# Reshaping an antibody against a dihydroneopterin aldolase/epimerase domain protein

The target is a dihydroneopterin aldolase/epimerase domain-containing protein from Oxalobacteraceae: MDTRVISWTIEVADINTQLRVGIWDHEREFQPIRINLSLRAIAPAFPDTIEDCLNYQPICRWITEEWPKQPHTPLLETKMRELMTFVFNFDARVEWVDLAISKPTAISEAYGVGIRMALSRADFEVAFRQSVVAPSVVRHLNNAVLSL

The starting binder is an antibody Fv: VH: QVQLQQSDAELVKPGASVKISCKASGYLSTFYNTHWVKQKPEQGLEWIGYIFPLIGKTKYNEKFKGKATLTADKSSSTAYMQLNSLTSEDSAVYFCKMSLVDYWGQGTTLTVSS VL: DIVMTQSQKFMSTSLGNRVSVTCKASQNVRKRLAWFQQKPGQSPKTLIYSASRRVSGVPDRFTGSGSGTDFTLTINNVQSEDLAEYFCQQDFNEPLTFGGGTKLEIK

Computed backbone of the complex, before any changes:
Amino acid sequence: MDTRVISWTIEVADINTQLRVGIWDHEREFQPIRINLSLRAIAPAFPDTIEDCLNYQPICRWITEEWPKQPHTPLLETKMRELMTFVFNFDARVEWVDLAISKPTAISEAYGVGIRMALSRADFEVAFRQSVVAPSVVRHLNNAVLSL
Amino acid sequence: QVQLQQSDAELVKPGASVKISCKASGYLSTFYNTHWVKQKPEQGLEWIGYIFPLIGKTKYNEKFKGKATLTADKSSSTAYMQLNSLTSEDSAVYFCKMSLVDYWGQGTTLTVSS
Amino acid sequence: DIVMTQSQKFMSTSLGNRVSVTCKASQNVRKRLAWFQQKPGQSPKTLIYSASRRVSGVPDRFTGSGSGTDFTLTINNVQSEDLAEYFCQQDFNEPLTFGGGTKLEIK
Repeated sequence: MDTRVISWTIEVADINTQLRVGIWDHEREFQPIRINLSLRAIAPAFPDTIEDCLNYQPICRWITEEWPKQPHTPLLETKMRELMTFVFNFDARVEWVDLAISKPTAISEAYGVGIRMALSRADFEVAFRQSVVAPSVVRHLNNAVLSL
Repeated sequence: QVQLQQSDAELVKPGASVKISCKASGYLSTFYNTHWVKQKPEQGLEWIGYIFPLIGKTKYNEKFKGKATLTADKSSSTAYMQLNSLTSEDSAVYFCKMSLVDYWGQGTTLTVSS
Repeated sequence: DIVMTQSQKFMSTSLGNRVSVTCKASQNVRKRLAWFQQKPGQSPKTLIYSASRRVSGVPDRFTGSGSGTDFTLTINNVQSEDLAEYFCQQDFNEPLTFGGGTKLEIK
């Protein structure tokens, strides 16, 4: 068996879902959310079977079908944490994730407003290793812009 | 803080099955893989496998395929390991552990005696 | 399977000394290596992850080093509570595998 491994990039461009996220009353209902996900995963240089490669379909299905079922969160950063954690824990071969989450309809003058984060597995573990904490308290004055 | 609470010690006869539980507390606990590890007295540690509760994804050490079955209940944040066709070689302490979180369960001692 | 080898099963030292526990992987595991401490009758406790990153609350006299195939856990200023068994583990490739352990004794 060829033991050479390299890092493959998987791109999930402009996948759309609906989430309950944000501090405003109307944001307790579903709103459109646009996701851009890029990840690097270790695989053999010459894959022989489907199992040699990371299957991205379950990730996409979870984003569109299951993630919307998670509870409402006031901050988009909480949704970022949820999806980052999901992707890294989905498969140990994931080395790096670049994730953008945006609200395409929050500001009519913008194509979308949101947040972006990129982490290596090592940095993800530092950032989130002691990360099982209660959801953030809603802060209307200081967090209003972040929730748009 | 996250805590992992495992079910109590078991004394069973050869040929039986047992189901060991591991309950996690804390936010996002279901977003982490639950690993299972076997330790025989005065011996090393063996990785059995893991389950990712959100999607039910499992991976097994080939040595434990057919011996162990991993399941999870997302609503209770509880992972389970069933061990089948027990023999004296299955007598050990079994630990659960969450990946990315520095917590091990307290261990469940399984004794298989004739 | 990636074999993790801890060549010394036993080590003896005196209080205040420096000891090094070694771990060798049969294949390159990059920095995907953890060190665990297990005291008699207790669950393992993670000391080091990602080869060199200390878990919060672990004394800074514990340091991890190495990458690829050769890894070292160094315990400076050994204390009586460091009497334990120490295991390495790789999580680079499945199955996840542990080293055989190194028992540290205080003489």

The site was largely helical. It included an aromatic patch of Trp62, Phe86 and Phe90, the polar Asn89 beside it, and a stretch from Arg121 to Val133 that mixed charged and hydrophobic side chains. The heavy chain (HC) covered the aromatic patch, while the light chain (LC) reached Ile42 and Glu95 and shared the mixed stretch.

Antibody residues are labelled HC or LC and numbered sequentially along each chain; unlabelled residues belong to the target. Each variant was compared with its parent, the best design up to that point. All structures and binding effects here come from computation, and none was measured.

## 1. HC Y50G + HC S99R

With HC Y50G + HC S99R, predicted binding was much weaker. In the parent, HC Tyr50 only grazed Phe90, and HC Ser99 only grazed Asn89. The variant could not be placed reliably on the target, so its contacts are unknown. Losing a ring may have loosened the binding loops, or arginine may have been too large for a serine's space.

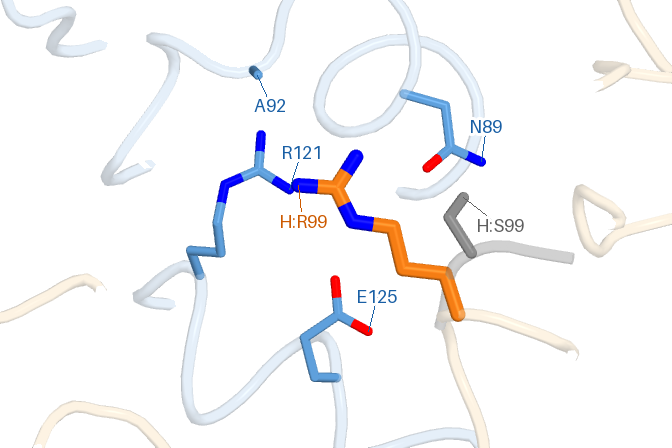
HC S99R near target Asn89, Ala92, Arg121 and Glu125, with the old side chain in gray, the new one in orange and the target in blue. The close-ups each come from a single predicted structure, whose polar contacts are dashed; the text goes by what most predictions agree on, which may be fewer bonds.

## 2. HC Y32N + HC D102G

HC Y32N + HC D102G left predicted binding about the same. HC Tyr32 had rested on Thr85, whereas the smaller asparagine brushed Thr85, Asn89 and Phe128. HC Asp102 had scarcely reached Arg129, and glycine made no lasting contact. Nearby, HC Asn33 engaged Asn89 more fully and HC Leu28 met Phe128, perhaps offsetting the lost ring. The starting design remained the parent.

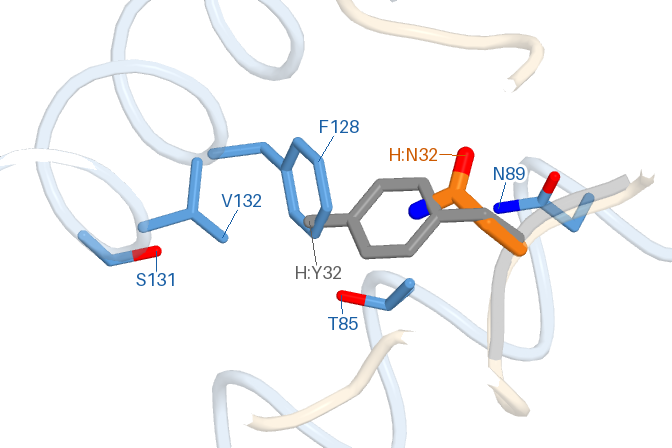
HC Y32N with target Thr85, Asn89 and Phe128.

## 3. HC Y32N + HC L100F

The modelled interface improved with HC Y32N + HC L100F. In CDR-H3, HC Leu100 had touched only Phe124 and Glu125. Phenylalanine kept both and added Phe88, Asn89 and Phe128, as might be expected of a broad ring among other aromatics. HC Asn32 left Thr85 to lie against Asn89, and HC Asn33 again gained packing and a backbone hydrogen bond there.

LC Ser50 lost its hydrogen bond to Glu125, but an unfavorable approach of LC Asp91 to that same acid also disappeared. Since HC Y32N had appeared in the neutral variant 2, the new ring seemed the likelier contributor, although neither substitution was tested alone. Both were carried forward.

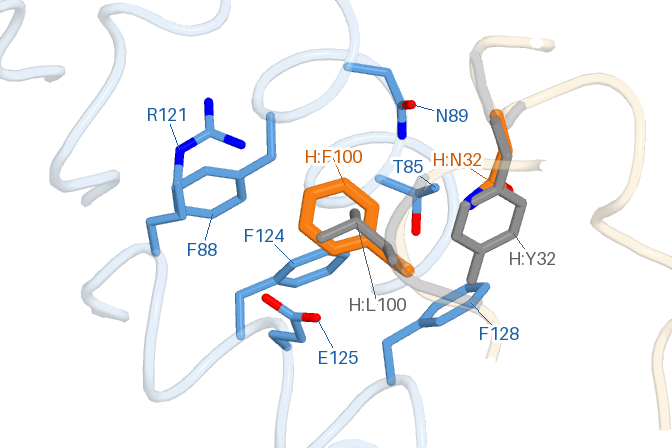
HC L100F and HC Y32N with target Thr85, Phe88, Asn89, Phe124, Glu125 and Phe128.

## 4. HC F52L

The variant carrying HC F52L was predicted to bind far more weakly. HC Phe52, in CDR-H2, had lain against Phe86, Asn89 and Phe90. Leucine is also hydrophobic but offers less surface, which may have mattered in this parent. No dependable binding arrangement emerged to confirm that explanation, and the substitution was set aside.

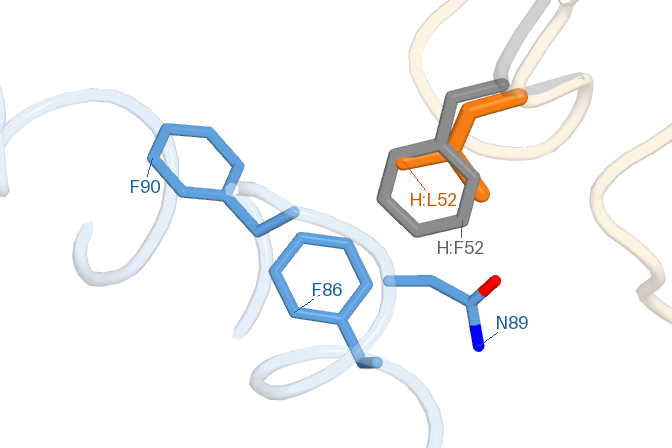
HC F52L laid onto the parent's pose, with target Phe86, Asn89 and Phe90.

## 5. HC I55P + LC Y49R

HC I55P + LC Y49R made the modelled interface deteriorate sharply. HC Ile55 had nestled against Trp62, Phe86 and Phe90, and the framework residue LC Tyr49 had covered Glu125, Val126 and Arg129. The variant's position on the target was too uncertain to interpret. Proline could have distorted CDR-H2, and arginine could have been repelled by Arg129. Neither was kept.

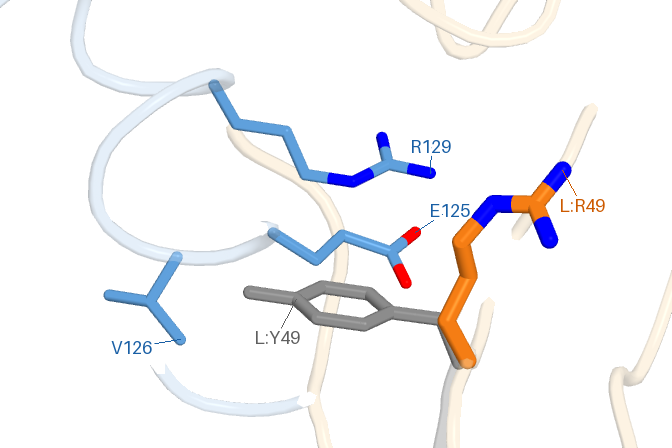
LC Y49R laid onto the parent's pose, with target Glu125, Val126 and Arg129.

## 6. HC I55W

Predicted binding fell steeply with HC I55W, and again no reliable complex formed in the model. This time the loss could be assigned to one position. Tryptophan is hydrophobic, so the result suggested that the space among Trp62, Phe86 and Phe90 demanded a particular shape, one that the compact, branched HC Ile55 supplied.

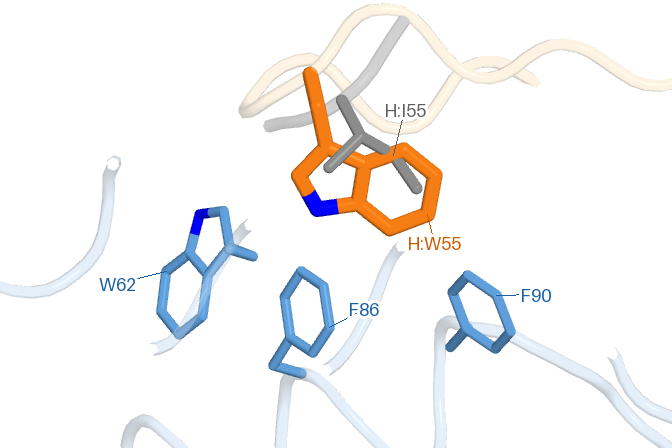
HC I55W laid onto the parent's pose, with target Trp62, Phe86 and Phe90.

## 7. HC F31Y + HC V101T

With HC F31Y + HC V101T, the antibody was predicted to bind more tightly. Each substitution introduced a hydroxyl with little change in shape. In CDR-H1, HC Tyr31 preserved the old ring's packing on Trp62, Glu82 and Thr85 and its backbone hydrogen bond to Asn89. It also turned a simple contact with Gln70 into a hydrogen bond.

HC Val101 had only skimmed Arg129, whereas threonine packed against Phe128 and made a backbone hydrogen bond to Arg129. HC Phe100 additionally reached Arg121, and HC Tyr27 met Arg81. Adding polar bonds while preserving packing plausibly explained the gain, and the pair entered the parent together.

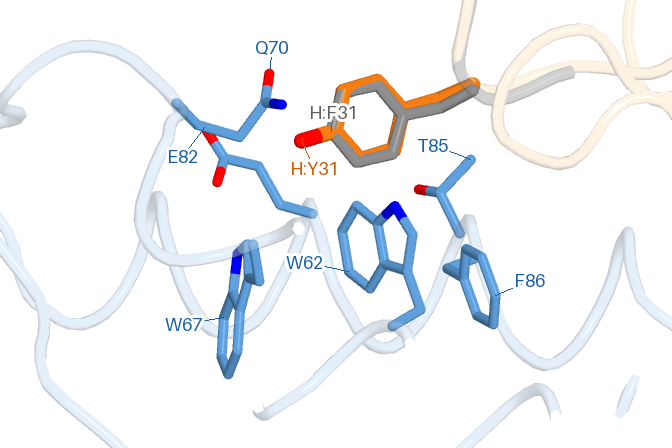
HC F31Y with target Trp62, Gln70, Glu82, Thr85 and Phe86.

## 8. HC F100W + LC Y49Q

HC F100W + LC Y49Q gave much weaker predicted binding. The larger ring of HC Trp100 retained Phe124 and Phe128 but left Phe88, Asn89, Arg121 and Glu125 for Thr85, Arg129 and Gln130. It may not have fitted where phenylalanine sat.

LC Gln49 offered a hydrogen bond to Arg129 in place of tyrosine's broad packing. HC Asn33 also lost a backbone hydrogen bond to Asn89, and LC Asp91 moved back toward the like-charged Glu125. Either substitution could have been responsible, and both were dropped.

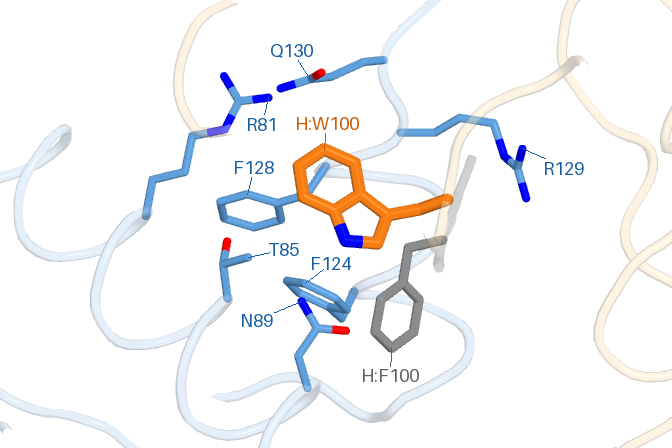
HC F100W with target Thr85, Asn89, Phe124, Phe128, Arg129 and Gln130.

## 9. HC Y27M + HC F100V

Predicted binding was weaker for HC Y27M + HC F100V. HC Met27 touched Arg81 just as tyrosine had, but HC Val100 kept only Phe124 from the ring's many partners. The antibody shifted, gaining LC contacts with Ala122 while losing the salt bridge between HC Lys57 and Asp91. Valine probably left too much space unfilled, though its effect was not isolated. The parent stood.

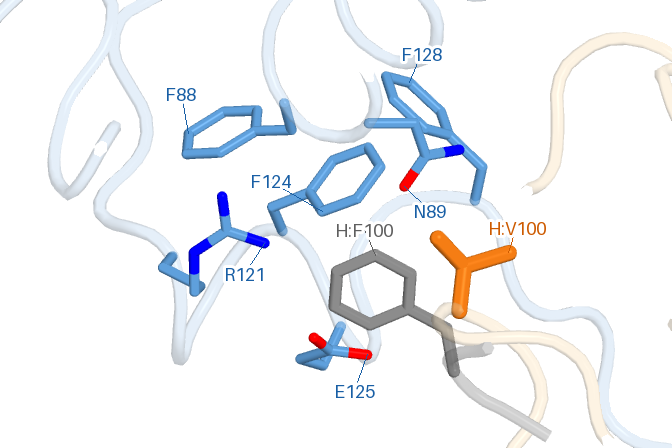
HC F100V with target Phe88, Asn89, Arg121, Phe124, Glu125 and Phe128.

## 10. HC F52L

HC F52L was tried again on the current parent, and predicted binding was stronger. Leucine held on to Phe86 and Asn89 and gave up Phe90. Its neighbors appeared to compensate: HC Lys57 packed against Phe90, and HC Tyr31 against Phe86. The gain came despite HC Lys97 approaching the similarly charged Arg129.

The same substitution had been very damaging in variant 4, and the two parents differed only by HC F31Y + HC V101T. That pair may have steadied the complex enough for a smaller side chain to help, though the contacts did not fully explain the reversal. HC Leu52 was carried forward.

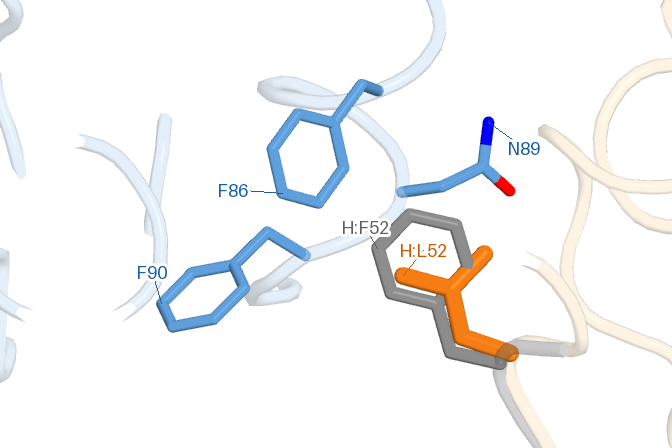
HC F52L with target Phe86, Asn89 and Phe90.

## 11. HC L52S + LC Y49I

The modelled interface deteriorated with HC L52S + LC Y49I. HC Ser52 made no sustained contact where leucine had met Phe86 and Asn89. LC Ile49 retained Glu125 but lost Val126 and Arg129. Packing of HC Lys57 on Phe90 and HC Phe100 on Phe128 also vanished. New polar links, from HC Tyr31 to Glu82 and LC Arg53 to Asp123, apparently could not replace the lost surface. Neither substitution was retained.

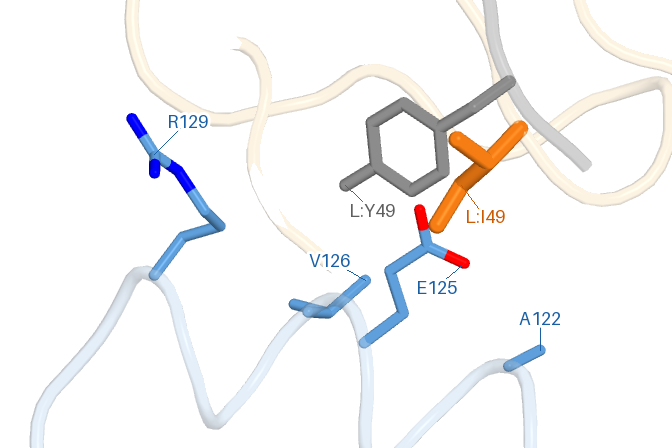
LC Y49I with target Ala122, Glu125, Val126 and Arg129.

## 12. HC T101V + LC N93S

For HC T101V + LC N93S, predicted binding hardly changed. Restoring HC Val101 removed the backbone hydrogen bond to Arg129 and left only glancing contact with it and Phe128. Neither LC Asn93 nor its replacement engaged the target steadily. HC Asn32 gained a hydrogen bond to Asn89, and HC Lys97 moved away from Arg129, possibly balancing the losses. HC Thr101 thus seemed dispensable in this background, but the parent was kept.

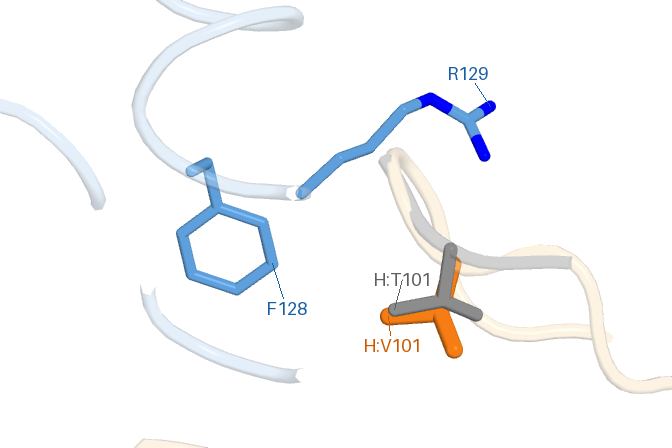
HC T101V with target Phe128 and Arg129.

## 13. HC Y103I

HC Y103I had little effect on predicted binding. Tyrosine had leaned on Val132, while isoleucine found no regular partner. The salt bridge from HC Asp102 to Arg129 went too, as did the unfavorable approach of HC Lys97. Meanwhile HC Tyr27 hydrogen-bonded to Glu82, and HC Ser99 to Asn89. Contacts at this edge appeared exchangeable, and the parent stayed in place.

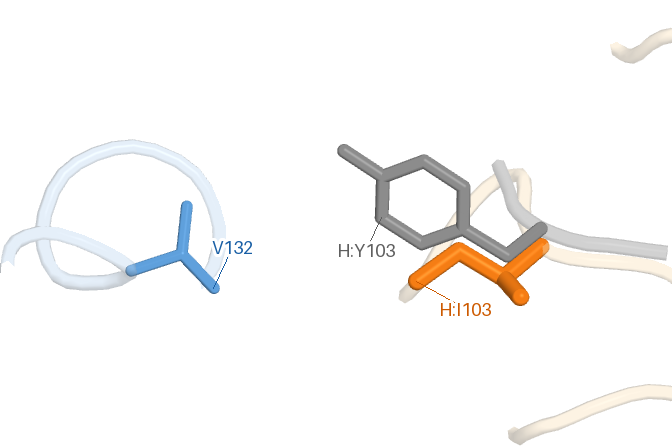
HC Y103I with target Val132.

## 14. HC Y31H + HC I55S

The variant with HC Y31H + HC I55S was predicted to bind much more weakly and could not be positioned with confidence. Both original residues had packed on Trp62 and Phe86, with HC Tyr31 extending to Glu82 and Thr85 and HC Ile55 to Phe90. Two smaller, more polar side chains probably covered this patch poorly, although their separate effects were unknown. Both were discarded.

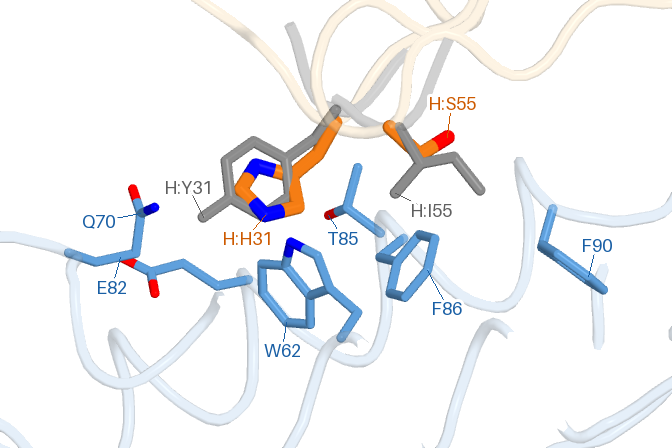
HC Y31H and HC I55S laid onto the parent's pose, with target Trp62, Gln70, Glu82, Thr85, Phe86 and Phe90.

## What this target wants from a binder

The best design was variant 10, which carried HC F31Y + HC Y32N + HC F52L + HC L100F + HC V101T and an unchanged LC. Its interface was modelled with confidence, and it was predicted to bind far more tightly than the starting antibody.

Its sequence was: VH: QVQLQQSDAELVKPGASVKISCKASGYLSTYNNTHWVKQKPEQGLEWIGYILPLIGKTKYNEKFKGKATLTADKSSSTAYMQLNSLTSEDSAVYFCKMSFTDYWGQGTTLTVSS VL: DIVMTQSQKFMSTSLGNRVSVTCKASQNVRKRLAWFQQKPGQSPKTLIYSASRRVSGVPDRFTGSGSGTDFTLTINNVQSEDLAEYFCQQDFNEPLTFGGGTKLEIK

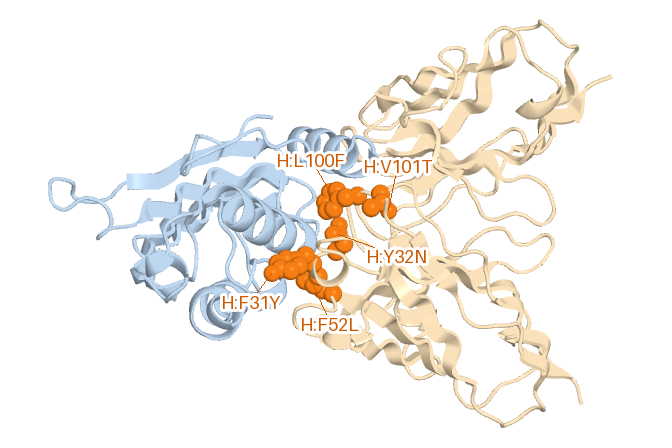
The final complex, with the target in pale blue, the antibody in pale orange and side chains that differ from the start as orange spheres.

The predictions favored closely fitted hydrophobic cover on two aromatic patches. Against Trp62, Phe86 and Phe90, that meant HC Tyr31, HC Leu54 and HC Ile55, joined by HC Leu52 once HC Tyr31 and HC Thr101 were present. Against Phe88, Phe124 and Phe128, it meant HC Phe100. Between the patches, Asn89 was served by packing from HC Asn32 and hydrogen bonds from HC Tyr31 and HC Asn33.

The predictions also favored keeping LC Tyr49 across Glu125, Val126 and Arg129, although every replacement there came with a second substitution. HC positions 101 to 103 looked more forgiving.

What they argued against was tryptophan at HC position 55 and, less certainly, proline or serine there, a larger or much smaller residue at HC position 100, and small polar side chains facing the aromatic patches. Extra hydrogen bonds did not rescue variants that lost central packing, and a substitution's predicted value could reverse when the rest of the interface changed.